Variants of a minibinder against a DUF2147 domain-containing protein

The target is a DUF2147 domain-containing protein from Terriglobus.

Target sequence: MKYWIACAVLIAAPLAARAASPANAAGIWSTTGEVSGVSVVETCTFTQDADAKIAGSCLVDGKAYPTTGTVKEETVTWQHGGNYQGTDFIITYTGKLGTDGAITGTMGVDPFNVDGSFTSKKAAK

Starting binder sequence: SEEIRRAEKELLRAFFFPMMRYMSLEKKYEDWKARLEAGEEIPGVSQETLREMEATLREMEKTLRAMREALRVLEELLQ

Predicted starting complex, target first:
């Protein structure tokens, strides 16, 4: 009587947690920053969908600006427009969500080619 | 040319700060003007204050207009 020995070959899938889940940037954020000596203060309200896309608005000096963005891992990017007498410009924020819950990073304003820095902290609801 | 492109980039960068100052001051002026016209009293703010703000805004606008005109000329030279 012959016995069959079945060797189970475990294939180690390359599942190493390479794909970090997107951070959750939904909520209300108080942002302070500076671009070329100009202070930037805004409050943003974000929603985030299943595709890690941000939508919402940022309130600057009492005016709301439609805002869009994306999240990839801990990196949060968003942008909104502005206008001066018919001249459109765009402010783009790129930051990283830290373990302290704050987003810190850089901002740029096109077409003026100026850069700055910012910190966003989650505001109490 | 490269020199003209550099001048345009520098002028664009120089335009940003005064543009933001103008927008901020204009918003404050409109807010205070509306509140005073509605009969509200604002500590330290009078009609003279509004006239001074308006004059400042006009001078800033002249400067910004000149810079925008220079930008338009540079853009024409670059096609």

All structures and binding outcomes here come from computed predictions of the interface, not from measurements.

The starting design is the first reference, and its contacts are unknown because it cannot be placed reliably on the target. How would you describe the predicted impact on binding of p.Met19Tyr/p.Lys27Met, both in the binder's first helix?

Result: Negative, most likely. The variant also lacks a reliable position, so contacts cannot explain the loss. A rigid ring replaces a flexible chain and a positive charge disappears, and either could be responsible.

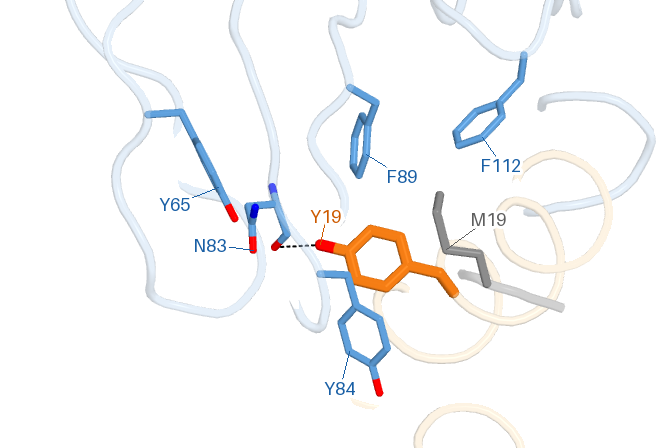
The p.Met19Tyr change, with the old side chain in gray, the new one in orange and target residues including Tyr84, Phe89 and Phe112 in blue. In every panel, a dashed line is a polar contact in that particular model; the discussion ignores those that don't recur across predictions.

The change p.Met19Gly removes the side chain of binder Met19, whose partners are unresolved. Is it expected to be a help, a hindrance or neither for binding?

Result: A hindrance, by prediction. No dependable contacts emerge. Glycine gives up nonpolar surface and tends to destabilize helices, either of which might account for the decline.

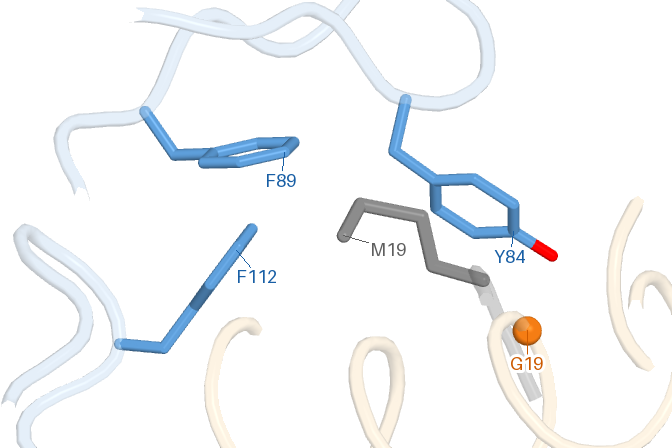
The binder's p.Met19Gly change, shown with target Tyr84, Phe89 and Phe112.

Binder Arg68 lies in the second helix, with no established contacts. Assuming the p.Arg68Phe variant were built, would it be predicted to beat the reference at binding the target?

Result: Probably not; it would fall short. Its placement remains uncertain, but trading the positive charge for a large hydrophobic ring appears not to suit this position.

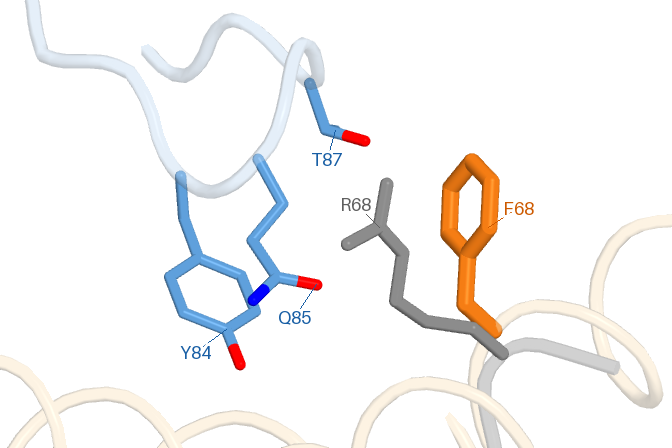
Target Tyr84, Gln85 and Thr87 alongside the binder's p.Arg68Phe change.

One helical turn earlier sits binder Leu64, also without assignable partners. How does predicted binding shift, if at all, with p.Leu64Ala?

Result: It shifts downward. The modelled complex is too uncertain to show why. Since alanine is comfortable in a helix, lost hydrophobic bulk is a likelier cause than a disturbed backbone.

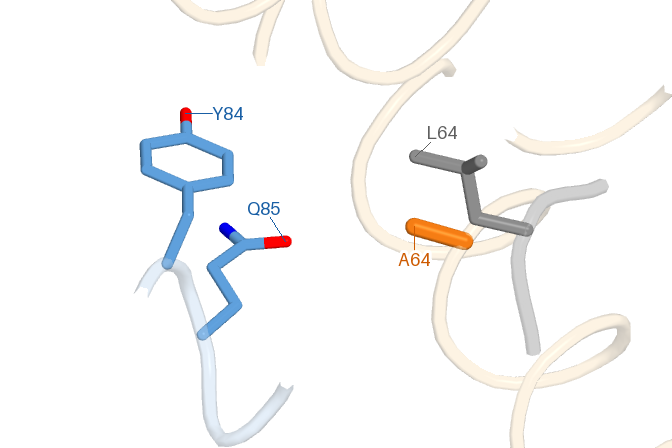
The binder's p.Leu64Ala change, with target Tyr84 and Gln85.

The variant p.Leu64Val/p.Arg68Thr alters both of these second-helix residues, whose contacts in the reference remain unknown. What impact on binding would you predict?

Result: Negative, most likely. Again there is no trustworthy interface to inspect. Valine and threonine both branch next to the backbone, which helices tend to disfavor, but this pair alone cannot apportion the loss.

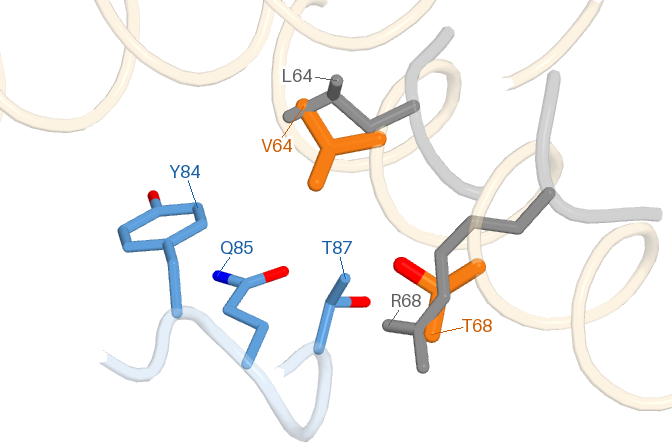
The binder's p.Leu64Val/p.Arg68Thr changes, with target Tyr84, Gln85 and Thr87.

Now take p.Leu64Val alone, leaving binder Arg68 in place. What is your verdict on predicted binding: a help, a hindrance or neither?

Result: A hindrance. Valine lowers the prediction without the threonine, and the contacts stay unresolved. With alanine also falling short, position 64 may need the reach of leucine.

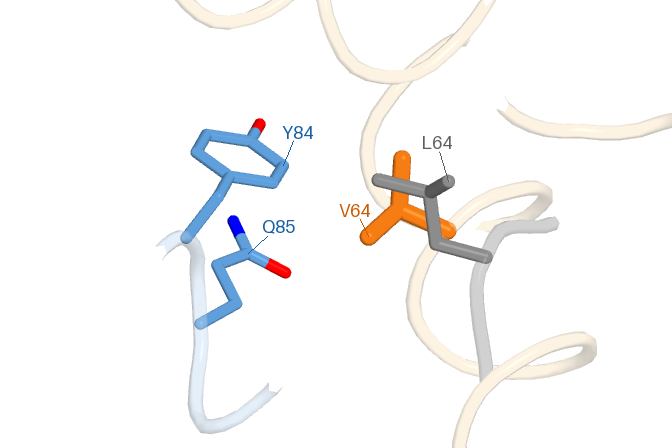
Target Tyr84 and Gln85 alongside the binder's p.Leu64Val change.

Binder Leu12, in the first helix, has no firm partner in the reference. If p.Leu12Phe were built, would it be expected to bind better?

Result: Probably not; it would do worse. The variant finds no convincing position on the target. Both residues are hydrophobic, so the ring's size or shape may be the difficulty.

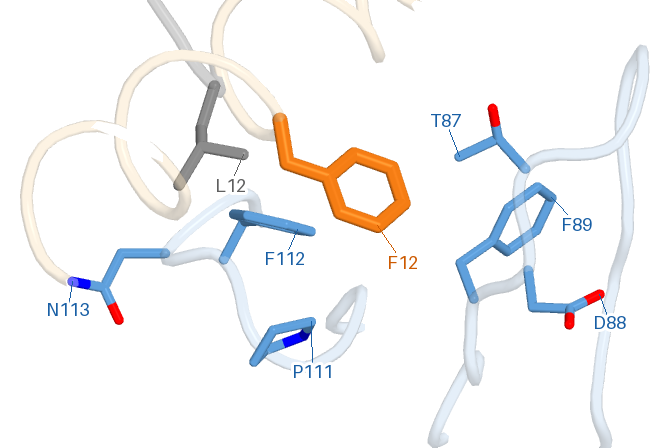
The binder's p.Leu12Phe change, with target residues including Phe89, Pro111 and Phe112.

The change p.Tyr22Leu replaces an aromatic residue of undetermined contacts in the binder's first helix. Can you tell how computed binding shifts, if at all?

Result: It doesn't shift appreciably, and the starting design remains the reference. Neither complex is well defined, so the tie says little about what the tyrosine could contribute to an interface.

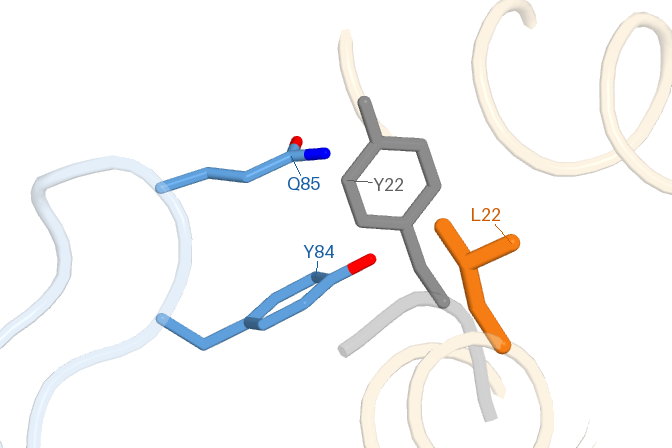
The binder's p.Tyr22Leu change, shown with target Tyr84 and Gln85.

What binder Arg13 touches from the first helix is likewise unclear. How would you describe the expected impact of p.Arg13Ile on binding?

Result: Negative, most likely. No reliable contacts are available to explain it. Isoleucine lacks arginine's reach, charge and side-chain hydrogen bonding, any of which could matter.

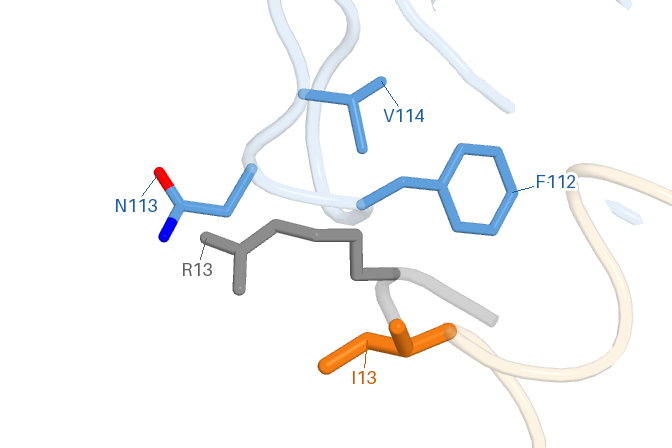
Target Phe112, Asn113 and Val114 alongside the binder's p.Arg13Ile change.

The change p.Arg68Gln puts a neutral amide in place of binder Arg68, still without known partners on the second helix. Would you call it a help, a hindrance or neither for predicted binding?

Result: A help, and a large one, so this variant becomes the reference. The binder now takes a well-defined position, with its Gln68 just grazing target Tyr84, Gln85 and Thr87. Such light contact hardly explains so large a gain. Perhaps arginine's length or charge interferes with docking, while glutamine fits beside these polar groups without phenylalanine's hydrophobic bulk.

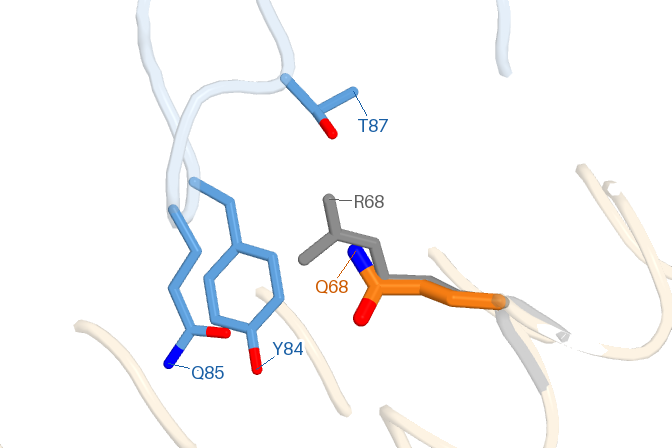
The binder's p.Arg68Gln change, with target Tyr84, Gln85 and Thr87.

In this reference, binder Phe16 nestles against target Val35, Val38, Val109, Phe112 and Val114, while binder Tyr22 rests on target Tyr84. Would the first-helix variant p.Phe16Leu/p.Tyr22Val be predicted to beat the reference?

Result: Probably not; it would fall far short. The defined binding position is lost. Smaller side chains probably cover the hydrophobic patch and target Tyr84 less well than the two rings do, although neither change can be blamed individually.

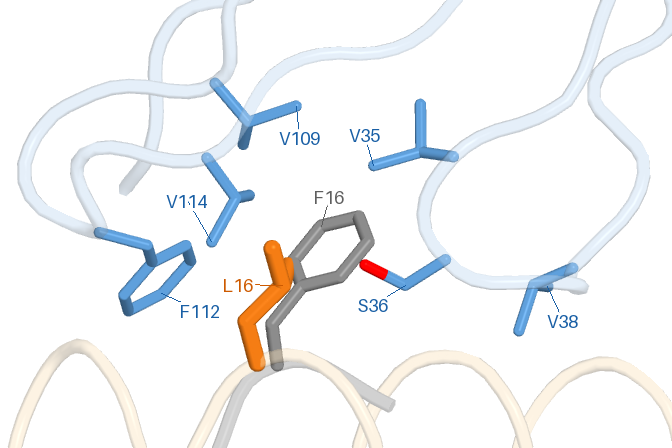
The binder's p.Phe16Leu change, with target residues including Val35, Val38, Val109, Phe112 and Val114.

Further along the first helix, binder Ser24 makes no consistent target contact, and binder Lys27 lies against target Asp61 and hydrogen-bonds to its backbone. How does predicted binding shift, if at all, with p.Ser24Lys/p.Lys27Ala?

Result: It shifts upward, and both changes enter the reference. Binder Lys24 lies along target Val38, hydrogen-bonds to the backbone of target Ser39 and forms a salt bridge with target Asp61, which binder Ala27 only brushes. Lysine may be better placed at 24, where both its nonpolar stem and its charged tip find partners, but the two changes are not tested separately.

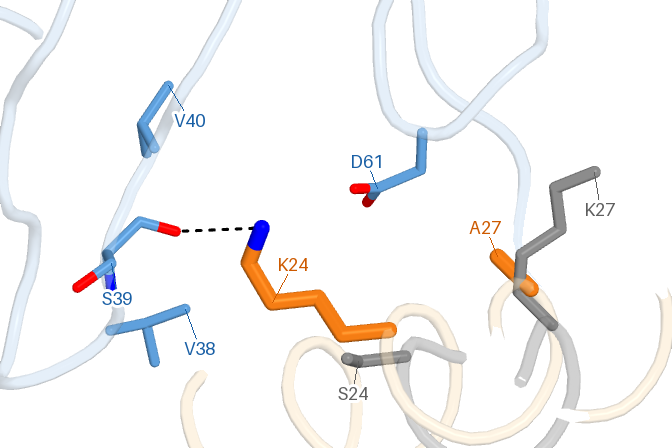
The binder's p.Ser24Lys/p.Lys27Ala changes, with target Val38, Ser39, Val40 and Asp61.

Binder Phe17, in the first helix, presses against target Gly37 and Val38. What impact on binding would you expect from p.Phe17Ala?

Result: Positive, most likely, and the change is carried forward. Binder Ala17 only skims target Ser36 and Val38. Binder Phe16 loses a contact with target Ser36, and binder Lys24 loses its salt bridge with target Asp61, so the contacts do not explain the gain. Possibly the ring crowds the target's loop, and a small, helix-favoring residue lets the binder settle more easily.

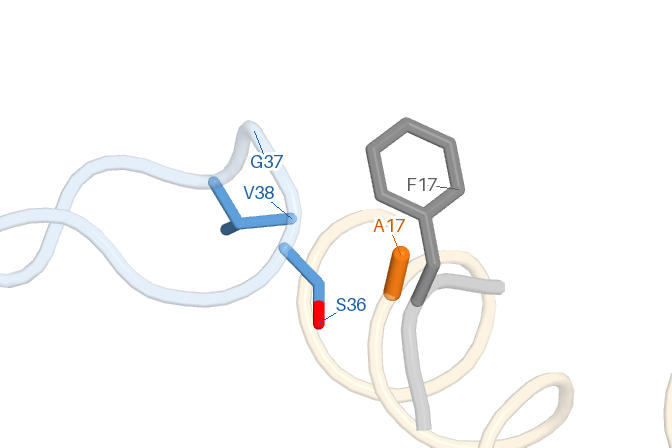
Target Ser36, Gly37 and Val38 alongside the binder's p.Phe17Ala change.

Binder Leu12 meets target Phe112 from the first helix, and binder Leu64 meets target Tyr84 from the second. Is p.Leu12Ala/p.Leu64Arg predicted to be a help, a hindrance or neither?

Result: A severe hindrance. The binder can no longer be placed with confidence. Shortening one leucine and replacing the other with a charged residue probably deprives both target rings of nonpolar cover. Their shares of the loss are unknown, though earlier single changes favor leucine at each position.

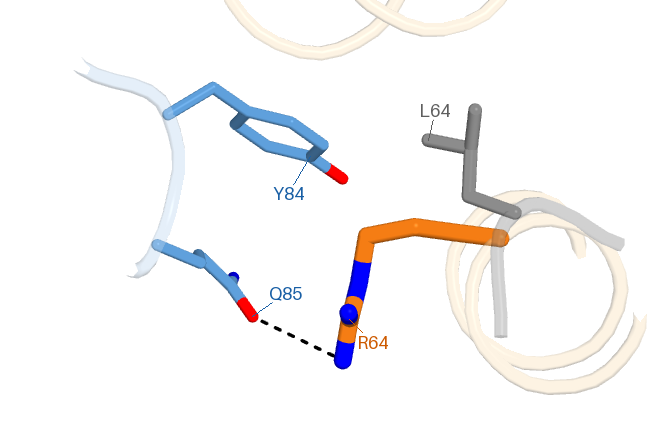
The binder's p.Leu64Arg change, with target Tyr84 and Gln85.

In the first helix, binder Met19 fits among target Tyr84, Phe89 and Phe112, and binder Tyr22 also leans on target Tyr84. Assuming p.Met19Arg/p.Tyr22Met were built, would it be expected to beat the reference?

Result: Probably not; it would trail far behind, with no reliable placement. Burying arginine's charge in a hydrophobic cluster is a plausible cause, consistent with the poor showing of the other variants lacking Met19. Losing the binder's tyrosine may also contribute.

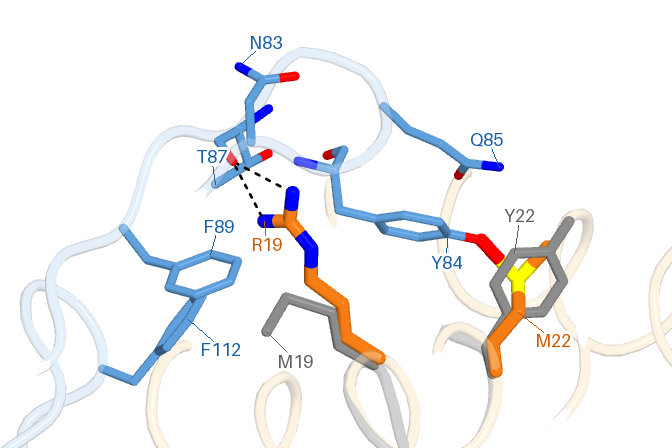
The binder's p.Met19Arg/p.Tyr22Met changes, with target residues including Tyr84, Phe89 and Phe112.

Binder Ser46 sits in the loop between the helices and has no lasting contact with the target. Which way does computed binding move, if at all, with p.Ser46Thr?

Result: It hardly moves, and the reference stands. Threonine finds no steady partner either, so its extra methyl group presumably has little bearing on the interface.

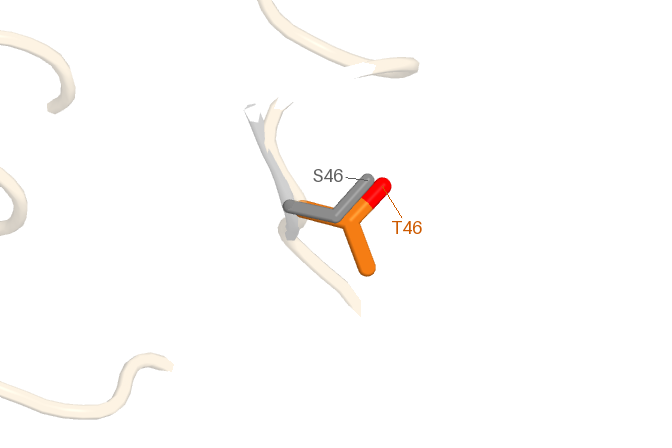
The binder's p.Ser46Thr change, with no target residue near enough to be drawn.

Binder Lys9, early in the first helix, makes glancing contact with target Asn113. How would you describe the predicted impact of the charge reversal p.Lys9Glu?

Result: Negligible, most likely, and the change is not kept. Binder Glu9 has no stable target contact. Binder Lys24 regains its salt bridge with target Asp61, while binder Arg13 loses its hydrogen bond to the backbone of target Asn113. These effects may cancel, or both may be small.

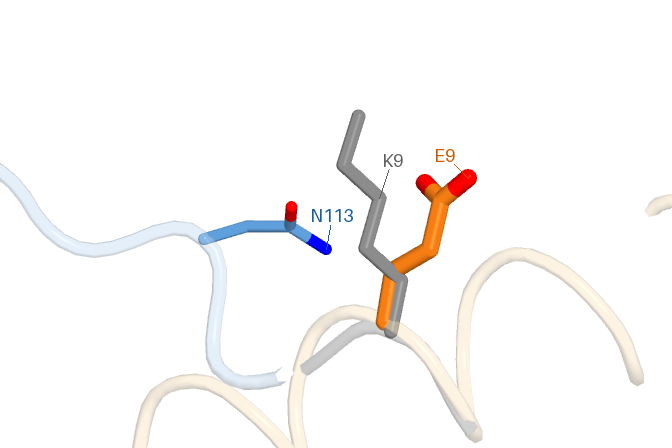
The binder's p.Lys9Glu change, shown with target Asn113.

Binder Phe16 now rests against target Val35, Val109, Phe112 and Val114. What is your verdict on p.Phe16Tyr for predicted binding: a help, a hindrance or neither?

Result: Neither, really, so phenylalanine stays. Tyrosine keeps those partners and adds target Ser36, and the salt bridge between binder Lys24 and target Asp61 returns. The shared aromatic ring probably does the useful work, with no net benefit from the hydroxyl.

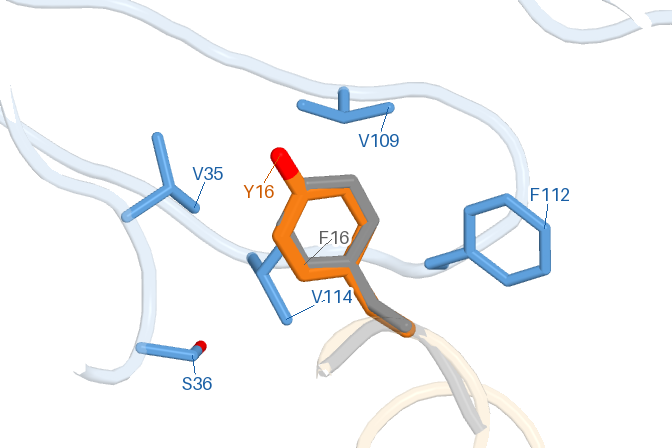
The binder's p.Phe16Tyr change, with target Val35, Ser36, Val109, Phe112 and Val114.

Binder Gln47, at the start of the second helix, has no regular target partner. Would p.Gln47Met be predicted to bind better than the reference?

Result: Probably not; they'd be even, and the reference is unchanged. Methionine also stays clear of the target, so its hydrophobic surface apparently has nothing there to cover.

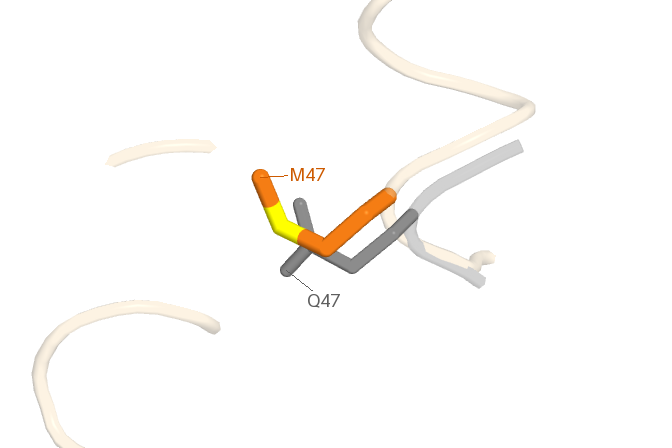
The binder's p.Gln47Met change, with no target residue within drawing range.

The best design overall is p.Phe17Ala/p.Ser24Lys/p.Lys27Ala/p.Arg68Gln, which has a confidently modelled interface and is predicted to bind far better than the start.

Final binder sequence: SEEIRRAEKELLRAFFAPMMRYMKLEAKYEDWKARLEAGEEIPGVSQETLREMEATLREMEKTLRAMQEALRVLEELLQ

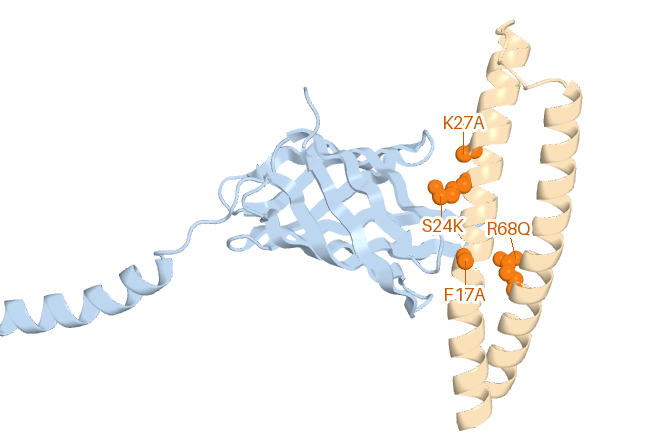
The whole final complex, with the target in pale blue, the binder in pale orange and the side chains that differ from the start as orange spheres.

Against this target, the predictions favor a hydrophobic helical face laid over the target's aromatic residues and valines. Binder position 16 suits an aromatic ring, phenylalanine or tyrosine, against target Val35, Val109, Phe112 and Val114. Position 19 suits flexible, nonpolar methionine among target Tyr84, Phe89 and Phe112. Leucine is preferred at 12, against target Phe112, and at 64, against target Tyr84. Binder Phe15, Tyr22 and Met23 also surround target Tyr84, and binder Met20 and Arg21 cover target Val38, though their individual importance is not established.

Around that core, the predictions favor binder Arg13, which hydrogen-bonds to the backbone of target Asn113, and binder Lys24, which does the same with target Ser39, paired with alanine at 27. The lysine's salt bridge to target Asp61 appears dispensable. Binder Glu61 adds a hydrogen bond to target Gln85 whose value is untested. Alanine is preferred to phenylalanine at binder position 17, and glutamine is strongly preferred to arginine or phenylalanine at 68.

The changes tried at binder positions 9, 46 and 47 make little predicted difference. The predictions disfavor shortening Leu64, stripping Met19 to glycine, enlarging Leu12 to a ring and replacing Arg13 with isoleucine. They weigh most heavily against paired changes that shrink the binder's hydrophobic contact residues or bring charge among them.